Client: This site on a Terrabacteria group thioesterase mixes acidic and basic side chains with small nonpolar patches. How can a nanobody cover those patches while accommodating the charges?

The target is: MSHDGTGPIEAGLTAETAFTVSEADTAAAAGSGLVAGLATPTLLAWMEQVAFEVTRPHLPRGHTTVGTRVNLEHLAGTPTGMRVRVRAELVAVDGRRLRFRAEAWDEVELVGRAEHERFIVDEERFARGLERKRAATTTS

The starting nanobody is: QVQLQESGGGLVQAGGSLRLSCVASGRTLEDLRNVWFRQAPGKERKFVAAIKDTILSYAESVKGRFTISRDNAKNTVHLQMNSLKPEDTAVYYCHSEDERKHEGYWGKGTQVTVSS

Co-folded model of the target and the binder:
Amino acid sequence: MSHDGTGPIEAGLTAETAFTVSEADTAAAAGSGLVAGLATPTLLAWMEQVAFEVTRPHLPRGHTTVGTRVNLEHLAGTPTGMRVRVRAELVAVDGRRLRFRAEAWDEVELVGRAEHERFIVDEERFARGLERKRAATTTS
Amino acid sequence: QVQLQESGGGLVQAGGSLRLSCVASGRTLEDLRNVWFRQAPGKERKFVAAIKDTILSYAESVKGRFTISRDNAKNTVHLQMNSLKPEDTAVYYCHSEDERKHEGYWGKGTQVTVSS
């Protein structure tokens, strides 16, 4: 299927950026009094955000991706104020199923890596599915 | 009304460099996904590079040679093209997307010709 002004979605596509760890990004809810480090769910969210951007410019109009699987290793802590570089790569395409590998590095070392799967969906159809679910729980 | 204007194209010898610019009016590019595409004669338009917030992506064929960036003060997106090859010859288009409004905007393109 040709994409509107884009090339085919093939393995090898990448995206990357750096995030700075803020106080809101920490696992402060642990209440330990220890130096607050980057929370694991926040690192995951950053990796997913970057993975989303790997394929977004290549999708046909009206399509997006939704996350379906994650396998994350959070290998080291990162203090507030430090930058974390996140890179994601599309490593396999199987129909509408996309598999990514992601890595994160702070200013010192590798701090995380993940395998992530996303699925290509029609935006309108997906939104209608959500609305049908909302309607199913509204009792008269 | 959003308008995008590309500049910086031209004729260059293989191994040379060019810097493309895309200036926007009517919208702030920082709020949008900004994409460079290119189209060689008789070929489909192909993705080159994109920036959304601070997230960068590149086509495999240009990694390490091209750099996309955004100057928010001048509402401009750039494409620095180094180590140019004849296969980079194309019309380069600036494209900006607003996902929340499902709107997309295209510039008119700028020609890049790389001679051997």

Consultant: The structures are computed, and the verdicts rest on predictions rather than measured affinities. Numbering is sequential along each chain, not by an antibody scheme. The binder's CDR2 lies against target strand residues A15 to T17 and the helix carrying E53, while CDR3 reaches target R56 and E123. Each mutant is compared with the working design, the best so far.

Client: Binder K52, in CDR2, rests against target E53. What would you expect K52→R to do to binding?

Consultant: Probably weaken it greatly. No reliable pose emerges. The charge is kept, so arginine's broader tip may be hard to fit.

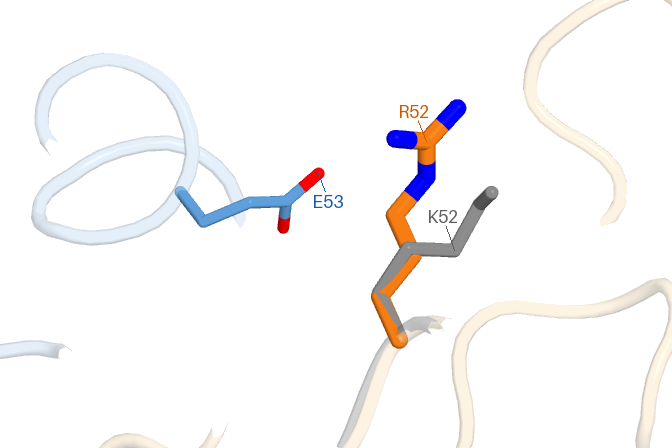
K52→R overlaid on the earlier pose near target E53, with the old side chain gray, the new one orange and target residues blue. Dashes in these pictures mark polar contacts in a single prediction; the text counts only contacts that most of the models share.

Client: Binder S57, also in CDR2, sits against target A15. True or false: S57→M is predicted to favor binding.

Consultant: False; predicted binding falls sharply. The complex becomes uncertain, perhaps because methionine is too long for the space.

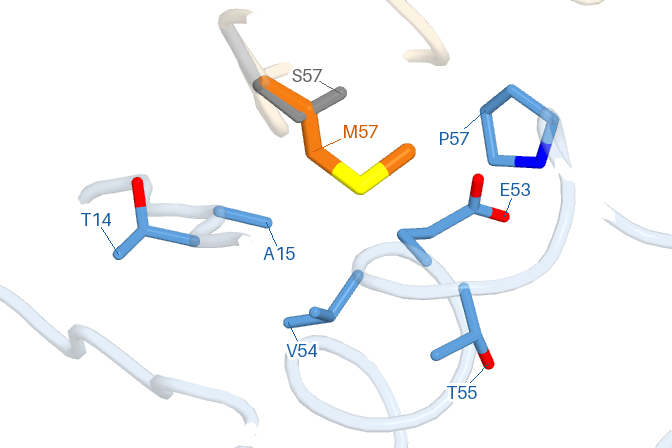
S57→M overlaid on the earlier pose, near target A15, E53 and P57.

Client: Were the binder to carry K52→E, reversing the charge that meets target E53, how would it fare?

Consultant: Likely far worse, with no dependable placement. The two acids may repel, though arginine's result suggests that shape matters too.

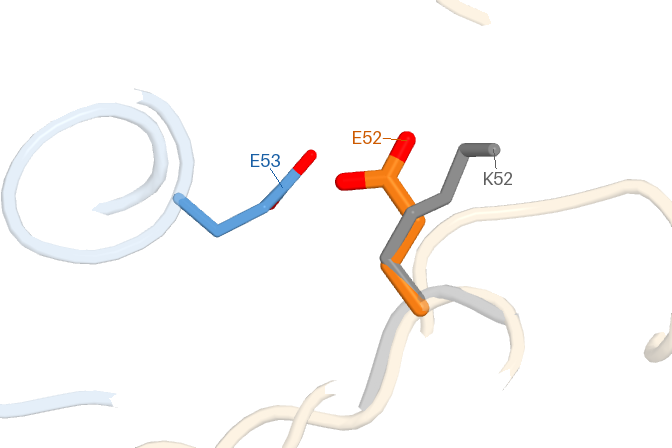
K52→E overlaid on the earlier pose, beside target E53.

Client: Binder L56 hydrogen-bonds to target E16, backbone to backbone, and binder E99 forms a salt bridge with target R56. Should L56→K with E99→T go into affinity maturation?

Consultant: No; the pair is predicted to undermine binding badly. The pose is unresolved. Threonine cannot keep the salt bridge, but either replacement could be responsible.

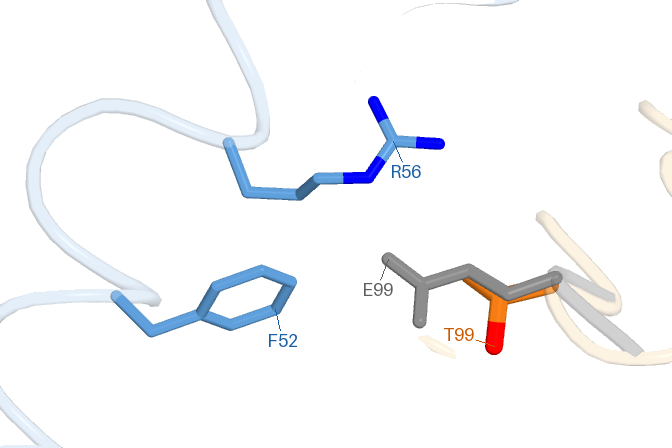
E99→T overlaid on the earlier pose, near target F52 and R56.

Client: Would S57→A, at the serine touching target A15, be expected to raise or lower binding?

Consultant: Neither, most likely. Alanine keeps that contact, so the hydroxyl seems dispensable. The working design retains serine.

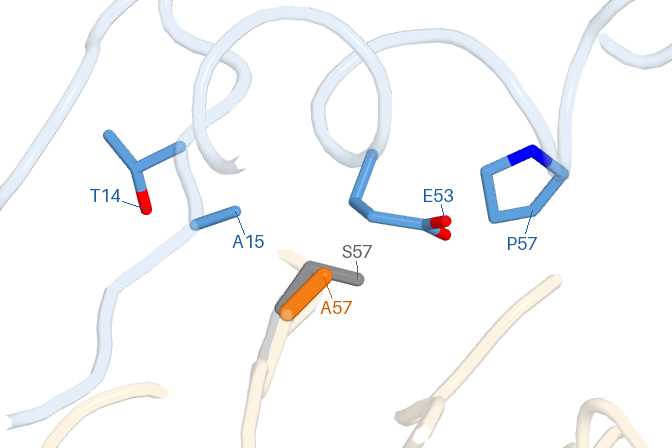
S57→A with target T14, A15, E53 and P57.

Client: Binder I55 nestles among target T17, Q49, V50 and E53, while CDR3's E97 grazes target R56. How would I55→V with E97→D change the interaction?

Consultant: They are predicted to weaken it greatly, leaving no trustworthy pose. Shortening the well-packed isoleucine is a plausible cause, though this pair cannot establish that.

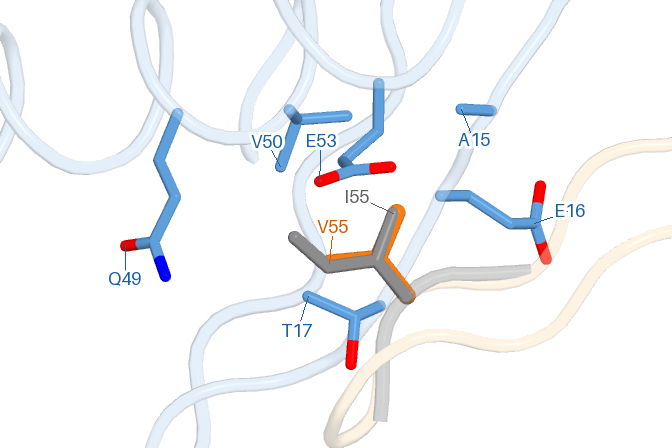
I55→V overlaid on the earlier pose, among target T17, Q49, V50 and E53.

Client: Binder G104, in CDR3, has no lasting target contact. What would you expect G104→D to do to binding?

Consultant: Probably strengthen it greatly. Aspartate hydrogen-bonds to target H3 and forms a salt bridge with target R61, which also gains a backbone hydrogen bond from binder H102. A polar side chain seems to anchor the loop where glycine could not. This becomes the working design.

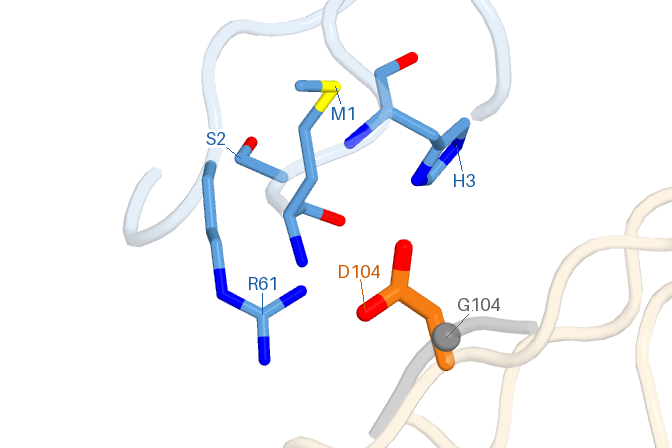
G104→D with target H3 and R61.

Client: Binder H102 now hydrogen-bonds to target R61 and E123, and binder S57 still meets target A15. True or false: S57→M with H102→G would be expected to favor binding.

Consultant: False; a large loss is predicted, with no clear docking arrangement. Methionine was already damaging alone, so glycine's share is unknown.

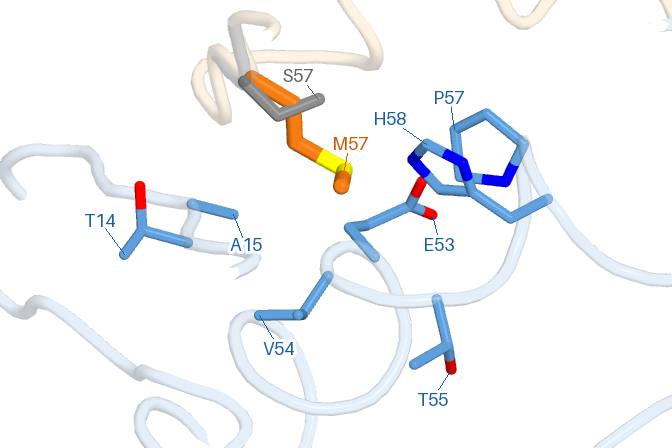
S57→M overlaid on the earlier pose, near target A15, P57 and H58.

Client: Binder Y58, in CDR2, only brushes target T14. How would a Y58→F mutant fare?

Consultant: Likely worse. Phenylalanine makes the same faint contact, but binder H102 loses its backbone hydrogen bond to target R61. The local contacts don't explain why.

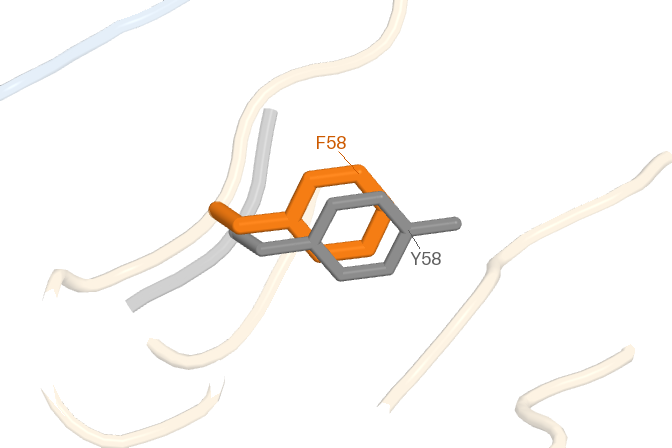
Y58→F, with no target residue near enough to draw.

Client: Should L56→N, where the binder's backbone pairs with target E16, be taken forward?

Consultant: No; modelled binding suffers badly and the pose is uncertain. Although the contact uses the backbone, leucine may help hold it in a pairing shape.

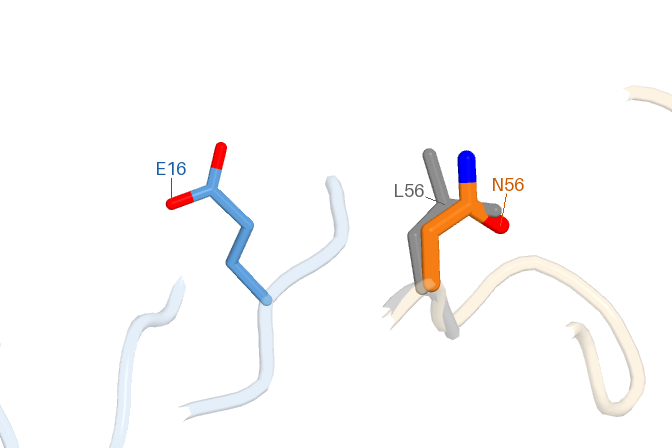
L56→N overlaid on the earlier pose, beside target E16.

Client: Would I55→V alone, amid target T17, Q49, V50 and E53, be predicted to raise or lower binding?

Consultant: Lower it steeply, most likely. No convincing complex forms. Valine is just one carbon smaller, which suggests that this hollow needs filling closely.

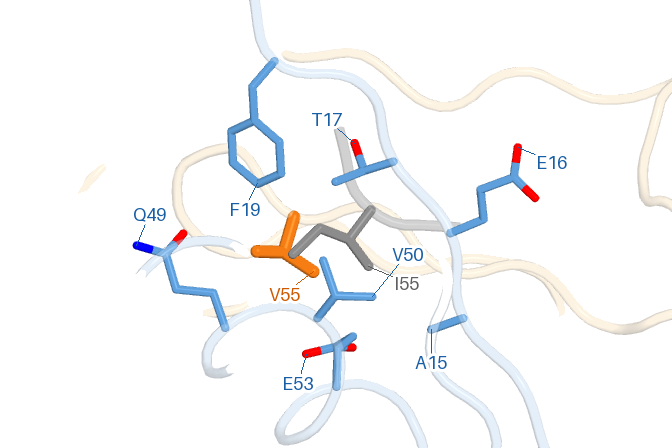
I55→V among target T17, Q49, V50 and E53.

Client: CDR1's R33 forms a salt bridge with target E53 but lies against the like-charged target R56, with which binder E97 now pairs. How would R33→L with E97→D change the interaction?

Consultant: They are predicted to strengthen it, and both join the working design. Leucine covers target R56 and P57, binder A50 settles against that proline, and D97 scarcely reaches the arginine. Nonpolar packing and removal of the arginine pair may outweigh two lost salt bridges and new like-charge approaches at binder K52 and E99. Neither replacement earns the credit alone.

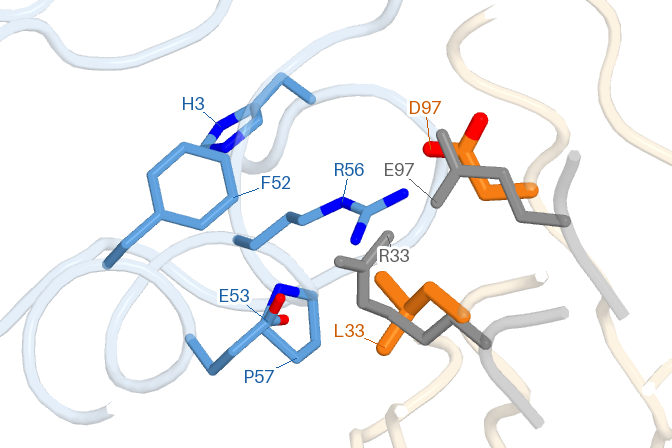
R33→L and E97→D with target E53, R56 and P57.

Client: Binder L33 now covers target R56 and P57, and binder E99 pairs with target R56 near target E123. What would you expect from L33→V with E99→D?

Consultant: Much weaker binding is predicted. Aspartate keeps the salt bridge, but valine misses the proline. Lost packing is a plausible cause, although the shorter acid may contribute.

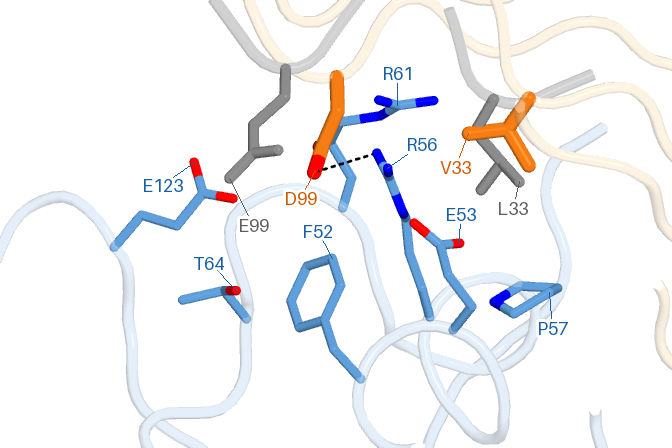
L33→V and E99→D with target R56, P57 and E123.

Client: Binder I55 fills the hollow by target V50, and binder H102 leans on and hydrogen-bonds to target E123. True or false: I55→V with H102→Y is expected to favor binding.

Consultant: False; the prediction is far worse, without a settled pose. Valine alone was costly, so tyrosine cannot be judged.

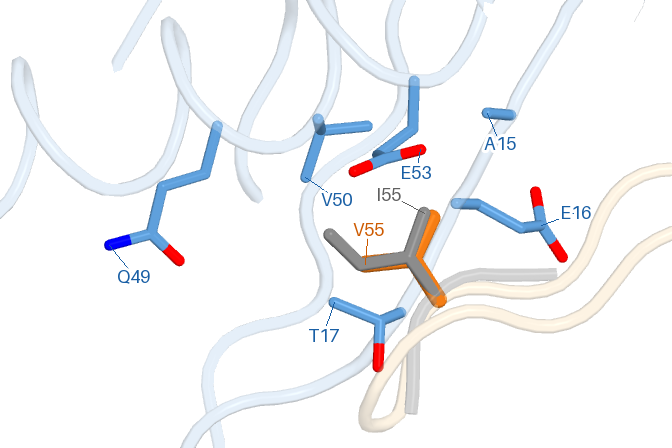
I55→V overlaid on the earlier pose, among target T17, Q49, V50 and E53.

Client: At those same two contacts, how would I55→T with H102→Y fare?

Consultant: Likely far worse, and the placement is again doubtful. Threonine is smaller and more polar than isoleucine and probably fills the hollow poorly. Tyrosine's part remains unknown.

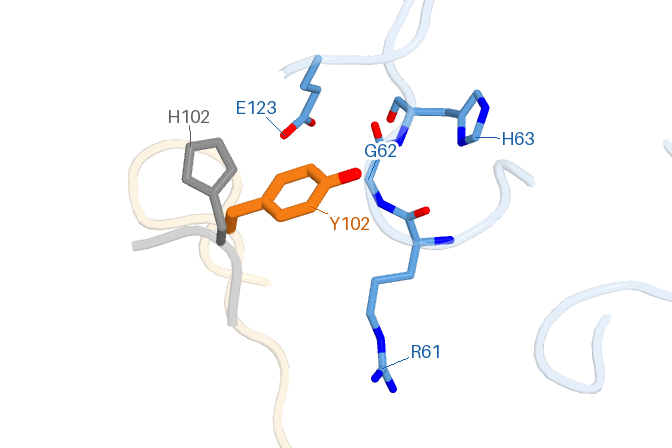
H102→Y overlaid on the earlier pose, near target R61 and E123.

Client: Binder S57 touches target A15, and binder D104 pairs with target R61. Should S57→G with D104→G go forward?

Consultant: No; predicted binding drops greatly, and no firm pose remains. This undoes an earlier gain, and the other glycine may also loosen CDR2.

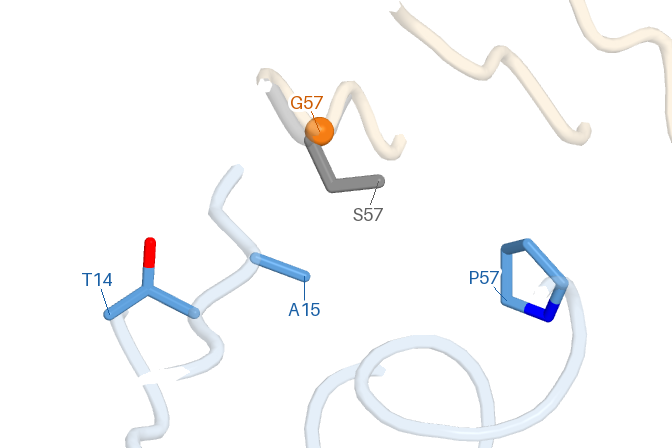
S57→G overlaid on the earlier pose, near target T14, A15 and P57.

Client: Would L56→I with D104→N, at the backbone link to target E16 and the salt bridge to target R61, be expected to raise or lower binding?

Consultant: Likely neither, so the working design stands. Isoleucine preserves the backbone bond, while asparagine hardly reaches the arginine. The charge at binder position 104 may be dispensable, unless isoleucine offsets its loss.

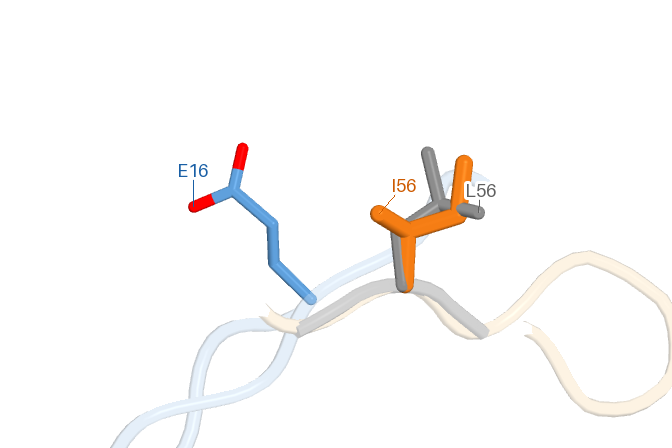
L56→I beside target E16.

Client: Binder K52 lies against target E53 and near target R56, while CDR3's K101 has no regular target partner. How would K52→R with K101→L change the interaction?

Consultant: They are expected to weaken it. Arginine gains a salt bridge to target E53 but stays near the positive target R56, and leucine makes no stable contact. The contacts don't explain the loss, though arginine also fared poorly alone.

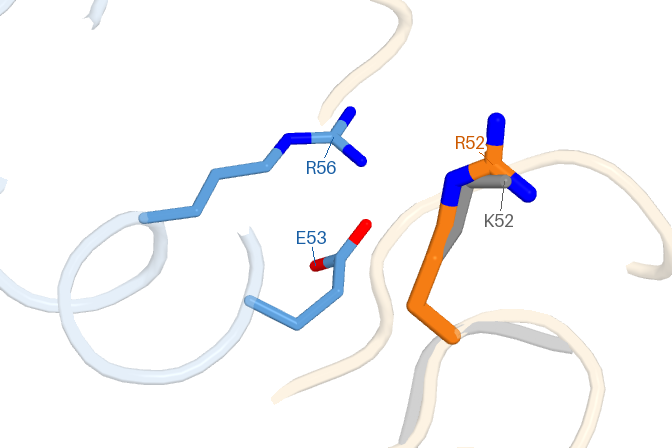
K52→R with target E53 and R56.

Client: Which design is best overall?

Consultant: The one carrying R33→L, E97→D and G104→D. Its interface is confidently modelled, and it is predicted to bind far better than the start.

Its sequence is: QVQLQESGGGLVQAGGSLRLSCVASGRTLEDLLNVWFRQAPGKERKFVAAIKDTILSYAESVKGRFTISRDNAKNTVHLQMNSLKPEDTAVYYCHSDDERKHEDYWGKGTQVTVSS

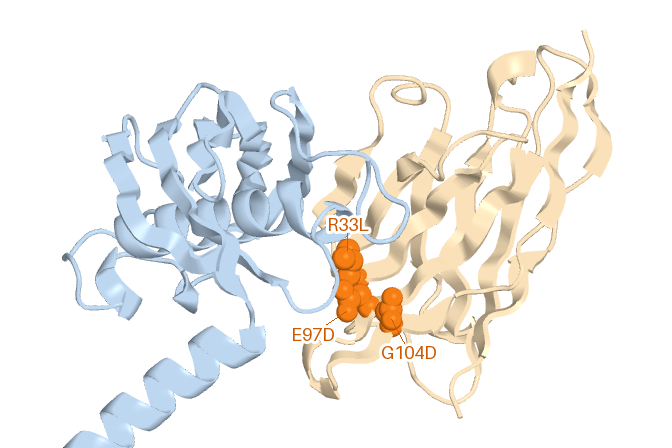
The whole final complex, target pale blue and binder pale orange, with binder L33, D97 and D104 as orange spheres.

Client: So what does this target want from a binder?

Consultant: The predictions favor a closely fitted CDR2: isoleucine at 55, lysine at 52, a small serine or alanine at 57, and leucine or perhaps isoleucine at 56, where the backbones pair. Binder T54 hydrogen-bonds to target T17, and framework F37, R45 and F47 add packing, though no mutant probes them.

Over target R56 and P57, they favor binder L33, introduced together with D97. In CDR3, they favor aspartate or possibly asparagine at 104, facing target R61. Binder E99 and H102 supply polar contacts to target R56 and E123, though neither is changed alone.

They disfavor shrinking binder I55, arginine or glutamate at 52, asparagine at 56, methionine at 57 and phenylalanine at 58. Even on this charged surface, close fit appears to be a better guide than adding salt bridges.